# Reading an antibody interface on a helix-turn-helix domain protein

Target, a helix-turn-helix domain protein: MGGNAYTDGLNYDLIKKAVHGEKDALEEILRVYEPFHNALVTREVIGPDGKIHKEIDEDKKIQVQMHLLEVIQTKWRELI

Starting antibody Fv: VH: EVQLLESGGDLIQPGGSLRLSCAASGVTLSLYPISWVRQAPGKGLEWVSIIYFRGRTRYADSVKGRFTISRDNSKNTLYLQMHSLRAEDTAVYYCARLTLLFYFDVWGKGTTVTVSS VL: DIVMTQSPSFLSASVGDRVTITCRASQGLGYDLAWYQQKPGKAPKLLIQAIAVLHSGVPSRFSGSGSGTEFTLTISSLQPEDFATYYCQQGEGLPYTFGQGTKVEIK

Folding the sequences together gives this model.
Amino acid sequence: MGGNAYTDGLNYDLIKKAVHGEKDALEEILRVYEPFHNALVTREVIGPDGKIHKEIDEDKKIQVQMHLLEVIQTKWRELI
Amino acid sequence: EVQLLESGGDLIQPGGSLRLSCAASGVTLSLYPISWVRQAPGKGLEWVSIIYFRGRTRYADSVKGRFTISRDNSKNTLYLQMHSLRAEDTAVYYCARLTLLFYFDVWGKGTTVTVSS
Amino acid sequence: DIVMTQSPSFLSASVGDRVTITCRASQGLGYDLAWYQQKPGKAPKLLIQAIAVLHSGVPSRFSGSGSGTEFTLTISSLQPEDFATYYCQQGEGLPYTFGQGTKVEIK
């Protein structure tokens, strides 16, 4: 398993389109990052059965997705 | 398996020049930003330089004008050309892959540069 | 430049101890905070990315937390192979900077 699986599906053309705000490119990058964001925002809660379950904090997931969009249009300009 | 292997470190006098190489296998270097990061004896890590997808380069202030990073895509090899070397450039030099989340996930073994009279 | 300051610089601990290392940034960071482990004579090895996401193959006794300007690396039960120097690193802006390191030694 590669140590950087989250970025293996990204290429220069996709990144360039995303930096310029192209909607389809931004959506594809969000899709590529979704497993990473899910891992980042998973929390433990006590379920109806009294046992500890893992669930995604949906408010935090929106926050990290919005942050990625900002990063793409700022910091990712350095990459191209 | 991704591997980065540095070479070219040596003992050199102040004012001298060296070229470091970083040969990559299991990864195409042009698909990732690649950096040089150095570590002086007994000290911490210092980012030195980076080259991006299309060859844009950036440098730490401490090395600007003296060091040049470059990449030969046909050889899948990164270079650091160092000029006007100073005692404070003495370090182990690593090449390291930067991810798009801005951390270094793959590191080479390092090559040692010693600048001493 | 974003200055990264680790505390403590040196820590003496026993196998089984809970160890916490703090990293402070001179300005607020987003999620671009990583932790590395380095053993003598070896290259740094990525432990944690994006504040809290364990790198592949890193044992679950390692955890990260924090936000803004203050971040922590925790080892819940120190093992013999964990005696090393630990570095935080910010990727928010150039130049990418590292903390000065925290050396963890056997007591």

The site spans helical target residues, including Y12, I15, Y33, F36, L40, H67, K75, W76, E78 and L79, and both chain ends. All structures and binding outcomes here are computed predictions, not assay results. Numbering is sequential along each chain. Each variant is compared with the parent sequence, the best design up to that point.

## Variant 1

Is heavy-chain F53->Y + L101->D predicted to be better, worse or tied?

Better. In CDR-H2, Y53 keeps phenylalanine's contacts with target Y12, I15 and L79 and adds a backbone hydrogen bond to L79. In CDR-H3, L101 lay against target Y33 and F36; D101 instead hydrogen-bonds to N4, Y6 and Y33, suggesting that this spot welcomes a polar acceptor. Both mutations carry forward.

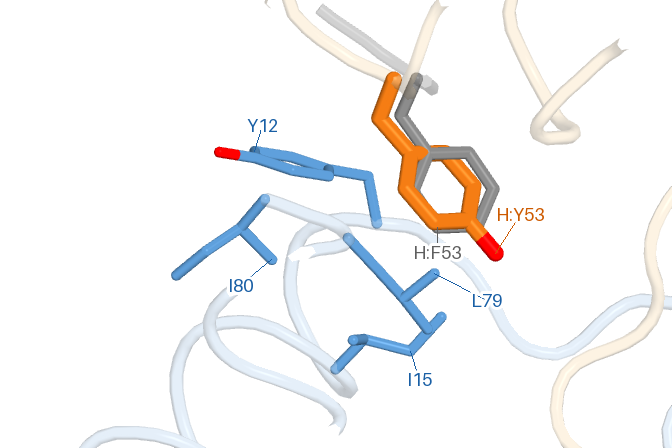
Heavy-chain F53->Y beside target Y12, I15, L79 and I80, with the old side chain gray, the new one orange and target residues blue. Only one of the repeated predictions is pictured each time, with dashes for its possible hydrogen bonds; the text counts only contacts that most of the models share.

## Variant 2

Is heavy-chain P33->V + light-chain G30->D + H55->Y expected to bind worse than its parent?

No, far better. Heavy-chain V33 (CDR-H1) rests against target L79, which proline only grazed. Light-chain D30 (CDR-L1) reaches target H67, where glycine had no lasting contact, and Y55 (CDR-L2) covers target G2 and G3 more fully than histidine did. Closer packing may explain the gain. All three are kept.

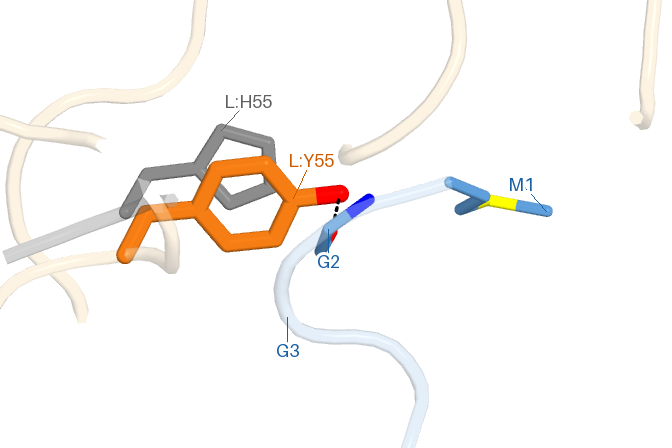
Light-chain H55->Y near target M1, G2 and G3.

## Variant 3

Would heavy-chain Y52->W + R56->K + L100->Y hurt the predicted grip?

Yes, badly. In CDR-H2, W52 loses tyrosine's hydrogen bond and packing with target E78, while K56 keeps only the salt bridge from arginine's hold on that residue. In CDR-H3, Y100 trades side-chain contact with target T7 and W76 for L79. A looser hold on E78 and crowding by larger rings are both plausible causes.

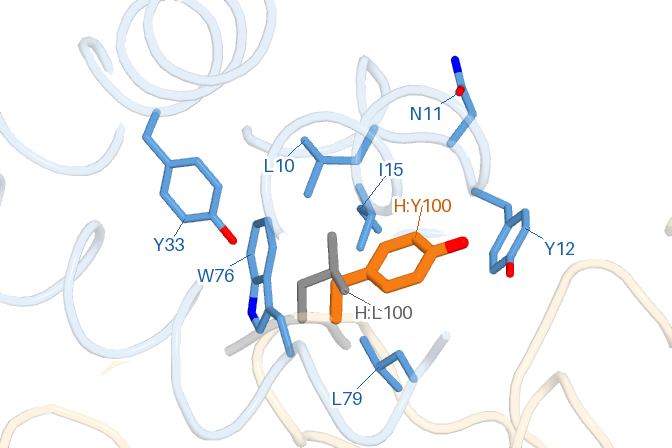
Heavy-chain L100->Y among target L10, Y12, I15, W76 and L79.

## Variant 4

Which word fits the modelled binding of heavy-chain V33->A + F102->W: stronger or weaker?

Much weaker. V33 touched target L79, and F102 (CDR-H3) lay against K75, W76 and L79. The variant has no reliably predicted placement, so its contacts cannot be read. Alanine may leave a gap, or tryptophan may not fit.

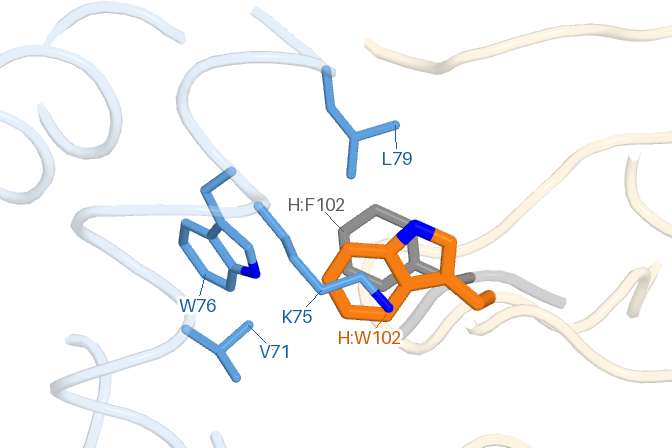
Heavy-chain F102->W with target V71, K75, W76 and L79.

## Variant 5

Does heavy-chain R58->K + L100->I + light-chain Y55->E compute as better, worse or a tie?

Far worse. Heavy-chain K58 (CDR-H2) loses arginine's salt bridge to target E78, so charge alone seems insufficient. I100 exchanges target L10 for L79, and light-chain E55 merely brushes the glycines that tyrosine covered. Any of these could contribute.

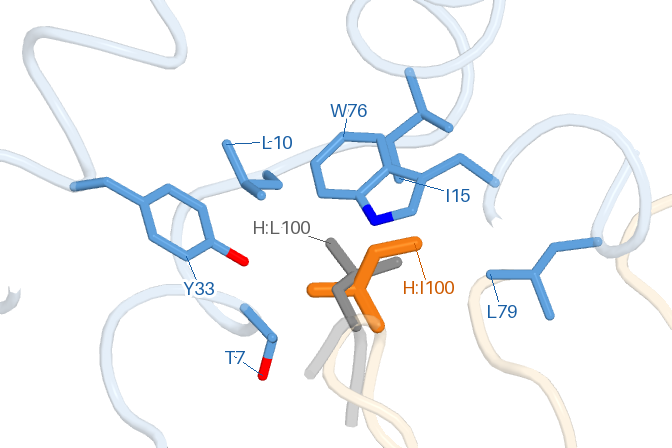
Heavy-chain L100->I among target T7, L10, I15, W76 and L79.

## Variant 6

Is heavy-chain Y52->F + light-chain Q49->W a worse binder in the prediction?

No, they are comparable. Lacking a hydroxyl, heavy-chain F52 stays on target L79 but lets go of E78, and R56 loses its E78 salt bridge. Light-chain framework W49 meets target F36, as glutamine did. Either the lost bonds matter little or tryptophan compensates. The parent sequence stays.

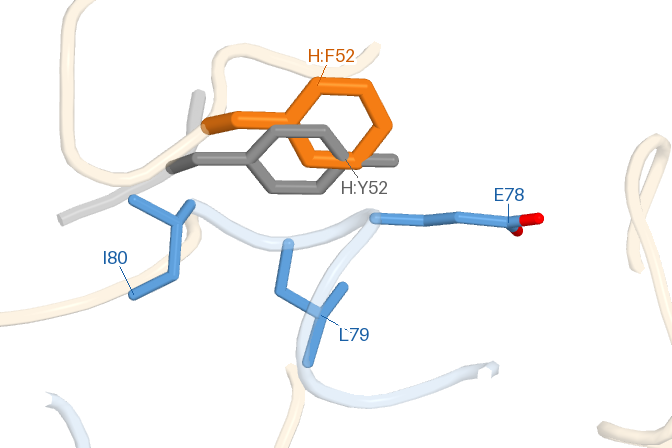
Heavy-chain Y52->F beside target E78, L79 and I80.

## Variant 7

Would heavy-chain Y52->W + light-chain E92->L be expected to loosen binding?

Yes, greatly. Heavy-chain W52 again gives up target E78, and V33 slips off L79. Light-chain L92 (CDR-L3) retains glutamate's backbone hydrogen bond to target K75 but removes a negative charge near it. Since the F52 variant tied without touching E78, bulk or charge seems the likelier cause.

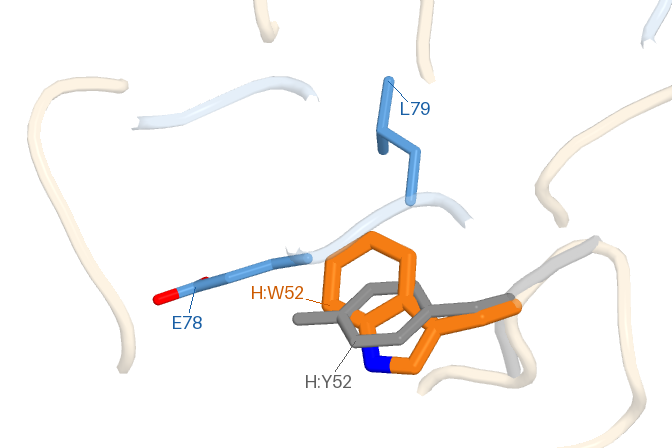
Heavy-chain Y52->W next to target E78 and L79.

## Variant 8

Is predicted binding stronger or weaker with heavy-chain R54->Y + light-chain D32->E + G91->D?

Weaker, by a wide margin. Heavy-chain Y54 (CDR-H2) keeps target Y12, adds I80 and removes a positive charge near K16, all seemingly helpful. However, light-chain E32 (CDR-L1) swaps aspartate's salt bridge with target K75 for a hydrogen bond to H67. D91 (CDR-L3) preserves glycine's backbone bond to K75. The longer acid at 32 may simply miss its partner.

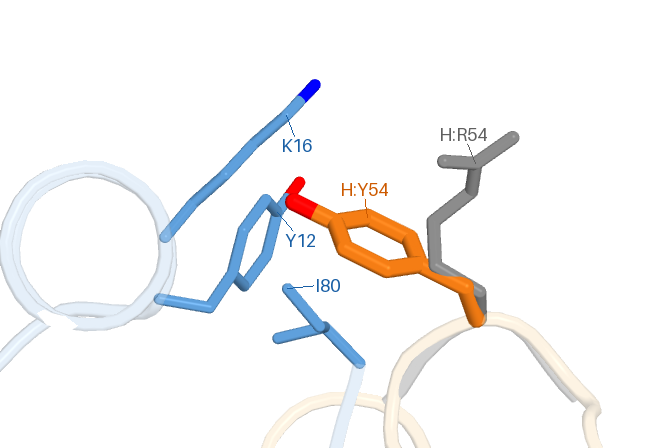
Heavy-chain R54->Y near target Y12, K16 and I80.

## Variant 9

Better, worse or tie: what is predicted for heavy-chain R56->Q + L100->E?

Worse. Q56 loses arginine's entire hold on target E78. E100 keeps the backbone bond to target W76 but places a charge among L10, I15, W76 and L79, a nonpolar setting that probably suits leucine better.

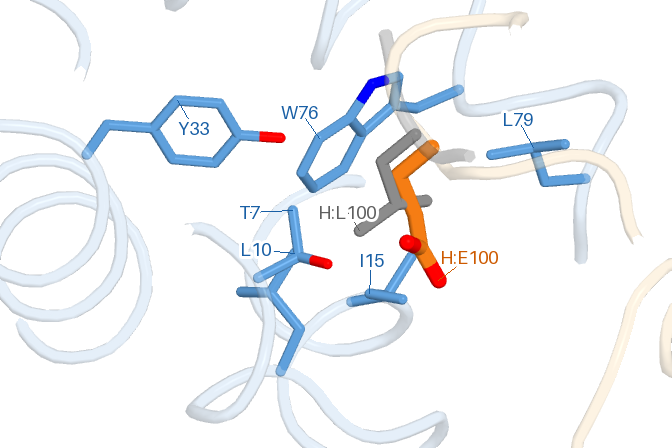
Heavy-chain L100->E among target L10, I15, W76 and L79.

## Variant 10

Does heavy-chain R54->W + light-chain Q49->S + V53->I bind worse in the model?

Yes, far worse. Heavy-chain W54 still meets target Y12, but the antibody shifts. Light-chain S49 leaves target F36, and I53 (CDR-L2) loses valine's contacts with F36, A39 and L40. Releasing this hydrophobic patch is a likely cost, though the trigger is unclear.

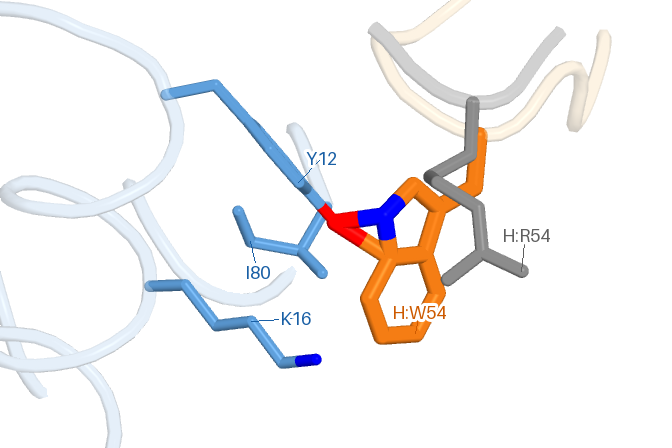
Heavy-chain R54->W near target Y12, K16 and I80.

## Variant 11

Would heavy-chain R97->S + D105->E + light-chain Y55->F hurt computed binding?

Yes, it would weaken it. In CDR-H3, S97 drops arginine's hydrogen bond to target N4. E105 reaches further than aspartate, touching target G2 and G3 and bonding to the backbone of G3 and N4. Light-chain F55 keeps G3 but loses G2. New bonds to a possibly mobile tail apparently do not repay the losses.

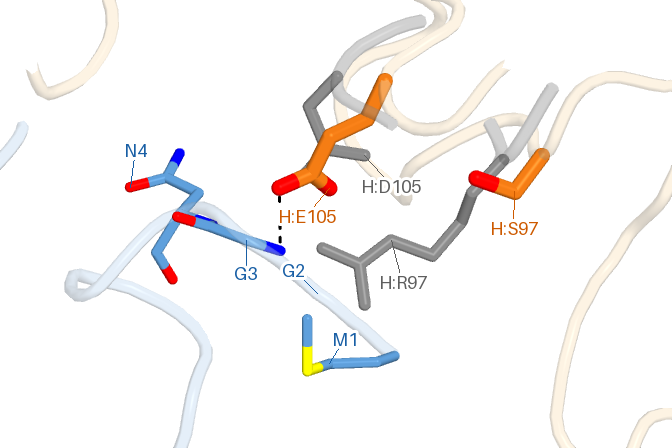
Heavy-chain D105->E + R97->S beside target M1, G2, G3 and N4.

## Variant 12

Should heavy-chain Y53->V + light-chain Y31->V + V53->I give stronger or weaker modelled binding?

Much weaker. Heavy-chain V53 keeps target Y12 and the L79 backbone bond but trades packing with I15 and L79 for M1 and I80. Light-chain V31 (CDR-L1) hardly reaches the target surface of L40, V64 and H67 that tyrosine covered, while I53 retains valine's contacts. The antibody shifts, perhaps because small side chains cannot fill in for the rings.

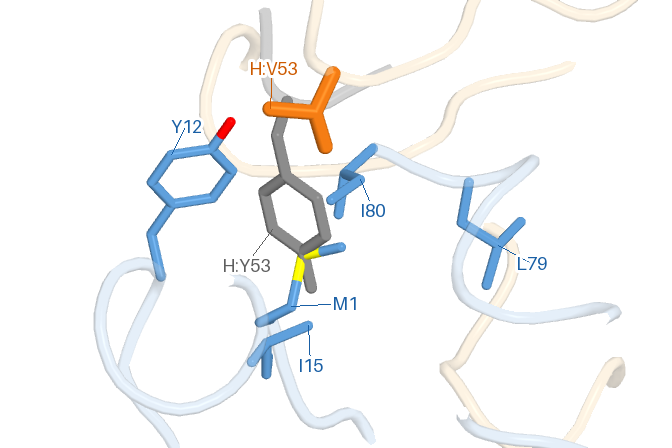
Heavy-chain Y53->V with target M1, Y12, I15, L79 and I80.

## Variant 13

Is heavy-chain Y103->S + light-chain A52->K predicted to be better, worse or tied?

Better. Neither residue at heavy-chain 103 (CDR-H3) steadily touches the target. Light-chain K52 (CDR-L2) reaches where alanine did not, lying along target L40 and hydrogen-bonding to the T42 backbone. Lysine's long stem and polar tip suit that pairing, though serine may help indirectly. Heavy-chain D101 gains target F36, while Y52 loses its E78 hydrogen bond. Both mutations join the parent sequence.

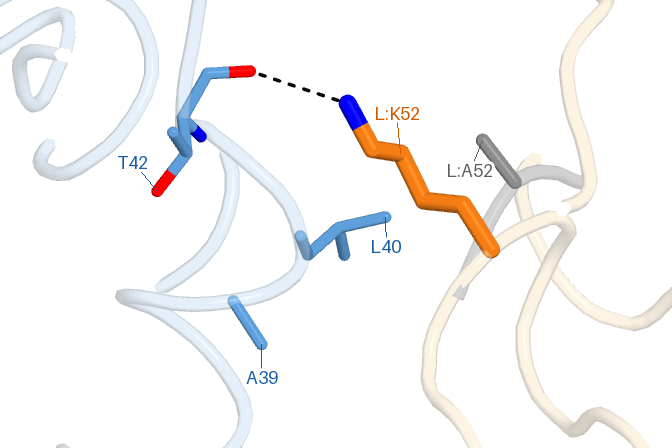
Light-chain A52->K beside target A39, L40 and T42.

## Variant 14

Is heavy-chain Y52->K + R54->T + light-chain E92->Q expected to bind worse?

Yes, much worse. Heavy-chain K52 keeps target E78 and L79, adding I80 and a bond to the E78 backbone, which R56 loses. T54 touches target I80 as arginine did and bonds to its backbone, but Y53 leaves I80. Light-chain Q92 retains the K75 backbone bond. These contacts do not clearly explain the drop; the lost ring or negative charge may matter.

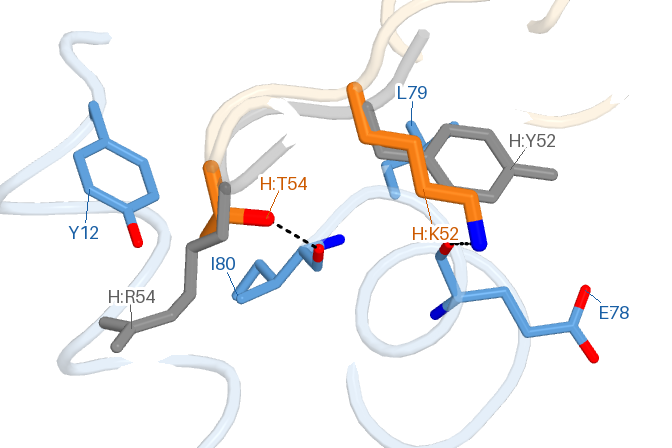
Heavy-chain Y52->K + R54->T with target Y12, E78, L79 and I80.

## Variant 15

Would heavy-chain Y53->F + light-chain Y31->W + E92->L hurt the predicted hold on the target?

Yes, severely. Heavy-chain F53 still meets target Y12, L79 and I80, light-chain W31 still covers L40, V64 and H67, and L92 still bonds to K75 through its backbone. Unchanged contacts leave the result unexplained, although every variant removing light-chain E92 fares far worse, always alongside other mutations.

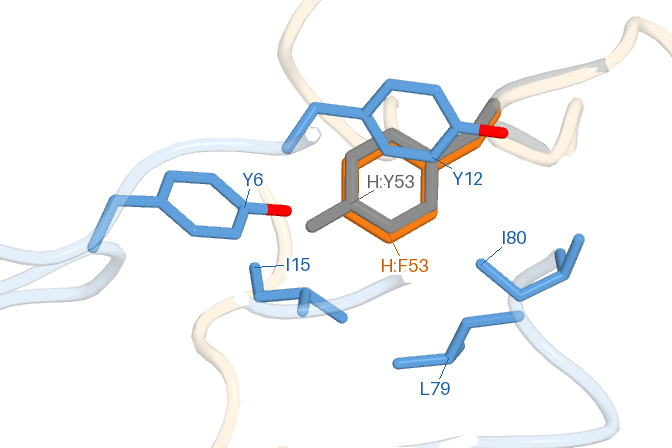
Heavy-chain Y53->F among target Y6, Y12, I15, L79 and I80.

## What this target wants

Variant 13 is the best overall, predicted to bind far better than the start and with a confidently modelled interface. It carries heavy-chain P33->V + F53->Y + L101->D + Y103->S and light-chain G30->D + A52->K + H55->Y.

Final sequence: VH: EVQLLESGGDLIQPGGSLRLSCAASGVTLSLYVISWVRQAPGKGLEWVSIIYYRGRTRYADSVKGRFTISRDNSKNTLYLQMHSLRAEDTAVYYCARLTLDFSFDVWGKGTTVTVSS VL: DIVMTQSPSFLSASVGDRVTITCRASQGLDYDLAWYQQKPGKAPKLLIQAIKVLYSGVPSRFSGSGSGTEFTLTISSLQPEDFATYYCQQGEGLPYTFGQGTKVEIK

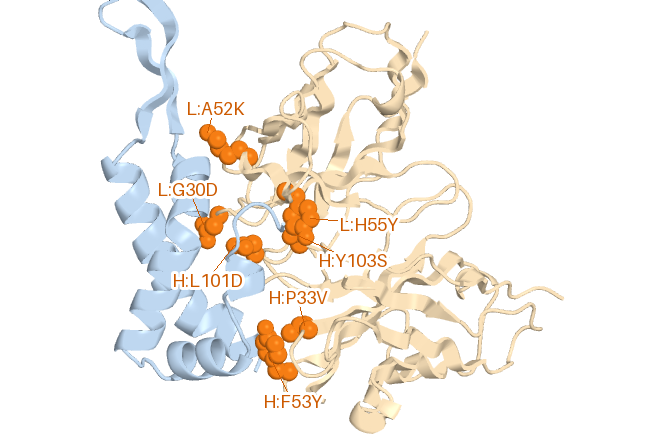
The whole final complex, with the target pale blue, the binder pale orange and side chains that differ from the start as orange spheres.

Because mutations came in groups, preferences at single positions are inferences. In the heavy chain, the predictions favor nonpolar V33, L100 and F102 and aromatic Y52 and Y53 around target L10, Y12, I15, W76 and L79. They also favor arginines at 56 and 58 facing target E78, and a short acid at 101 bonding to target Y33.

In the light chain, they favor D30 and aromatic Y31 by target H67, small hydrophobic V53 at F36 and L40, and long K52 reaching T42. Target K75 appears to want acidic D32 and E92 nearby, with backbone bonds from G91 and E92.

The predictions argue against larger rings at heavy-chain 52, 100 and 102, a charge at heavy-chain 100, shrinking heavy-chain Y53 or light-chain Y31, and disturbing the charged partners of target K75 and E78, even with substitutions that look conservative.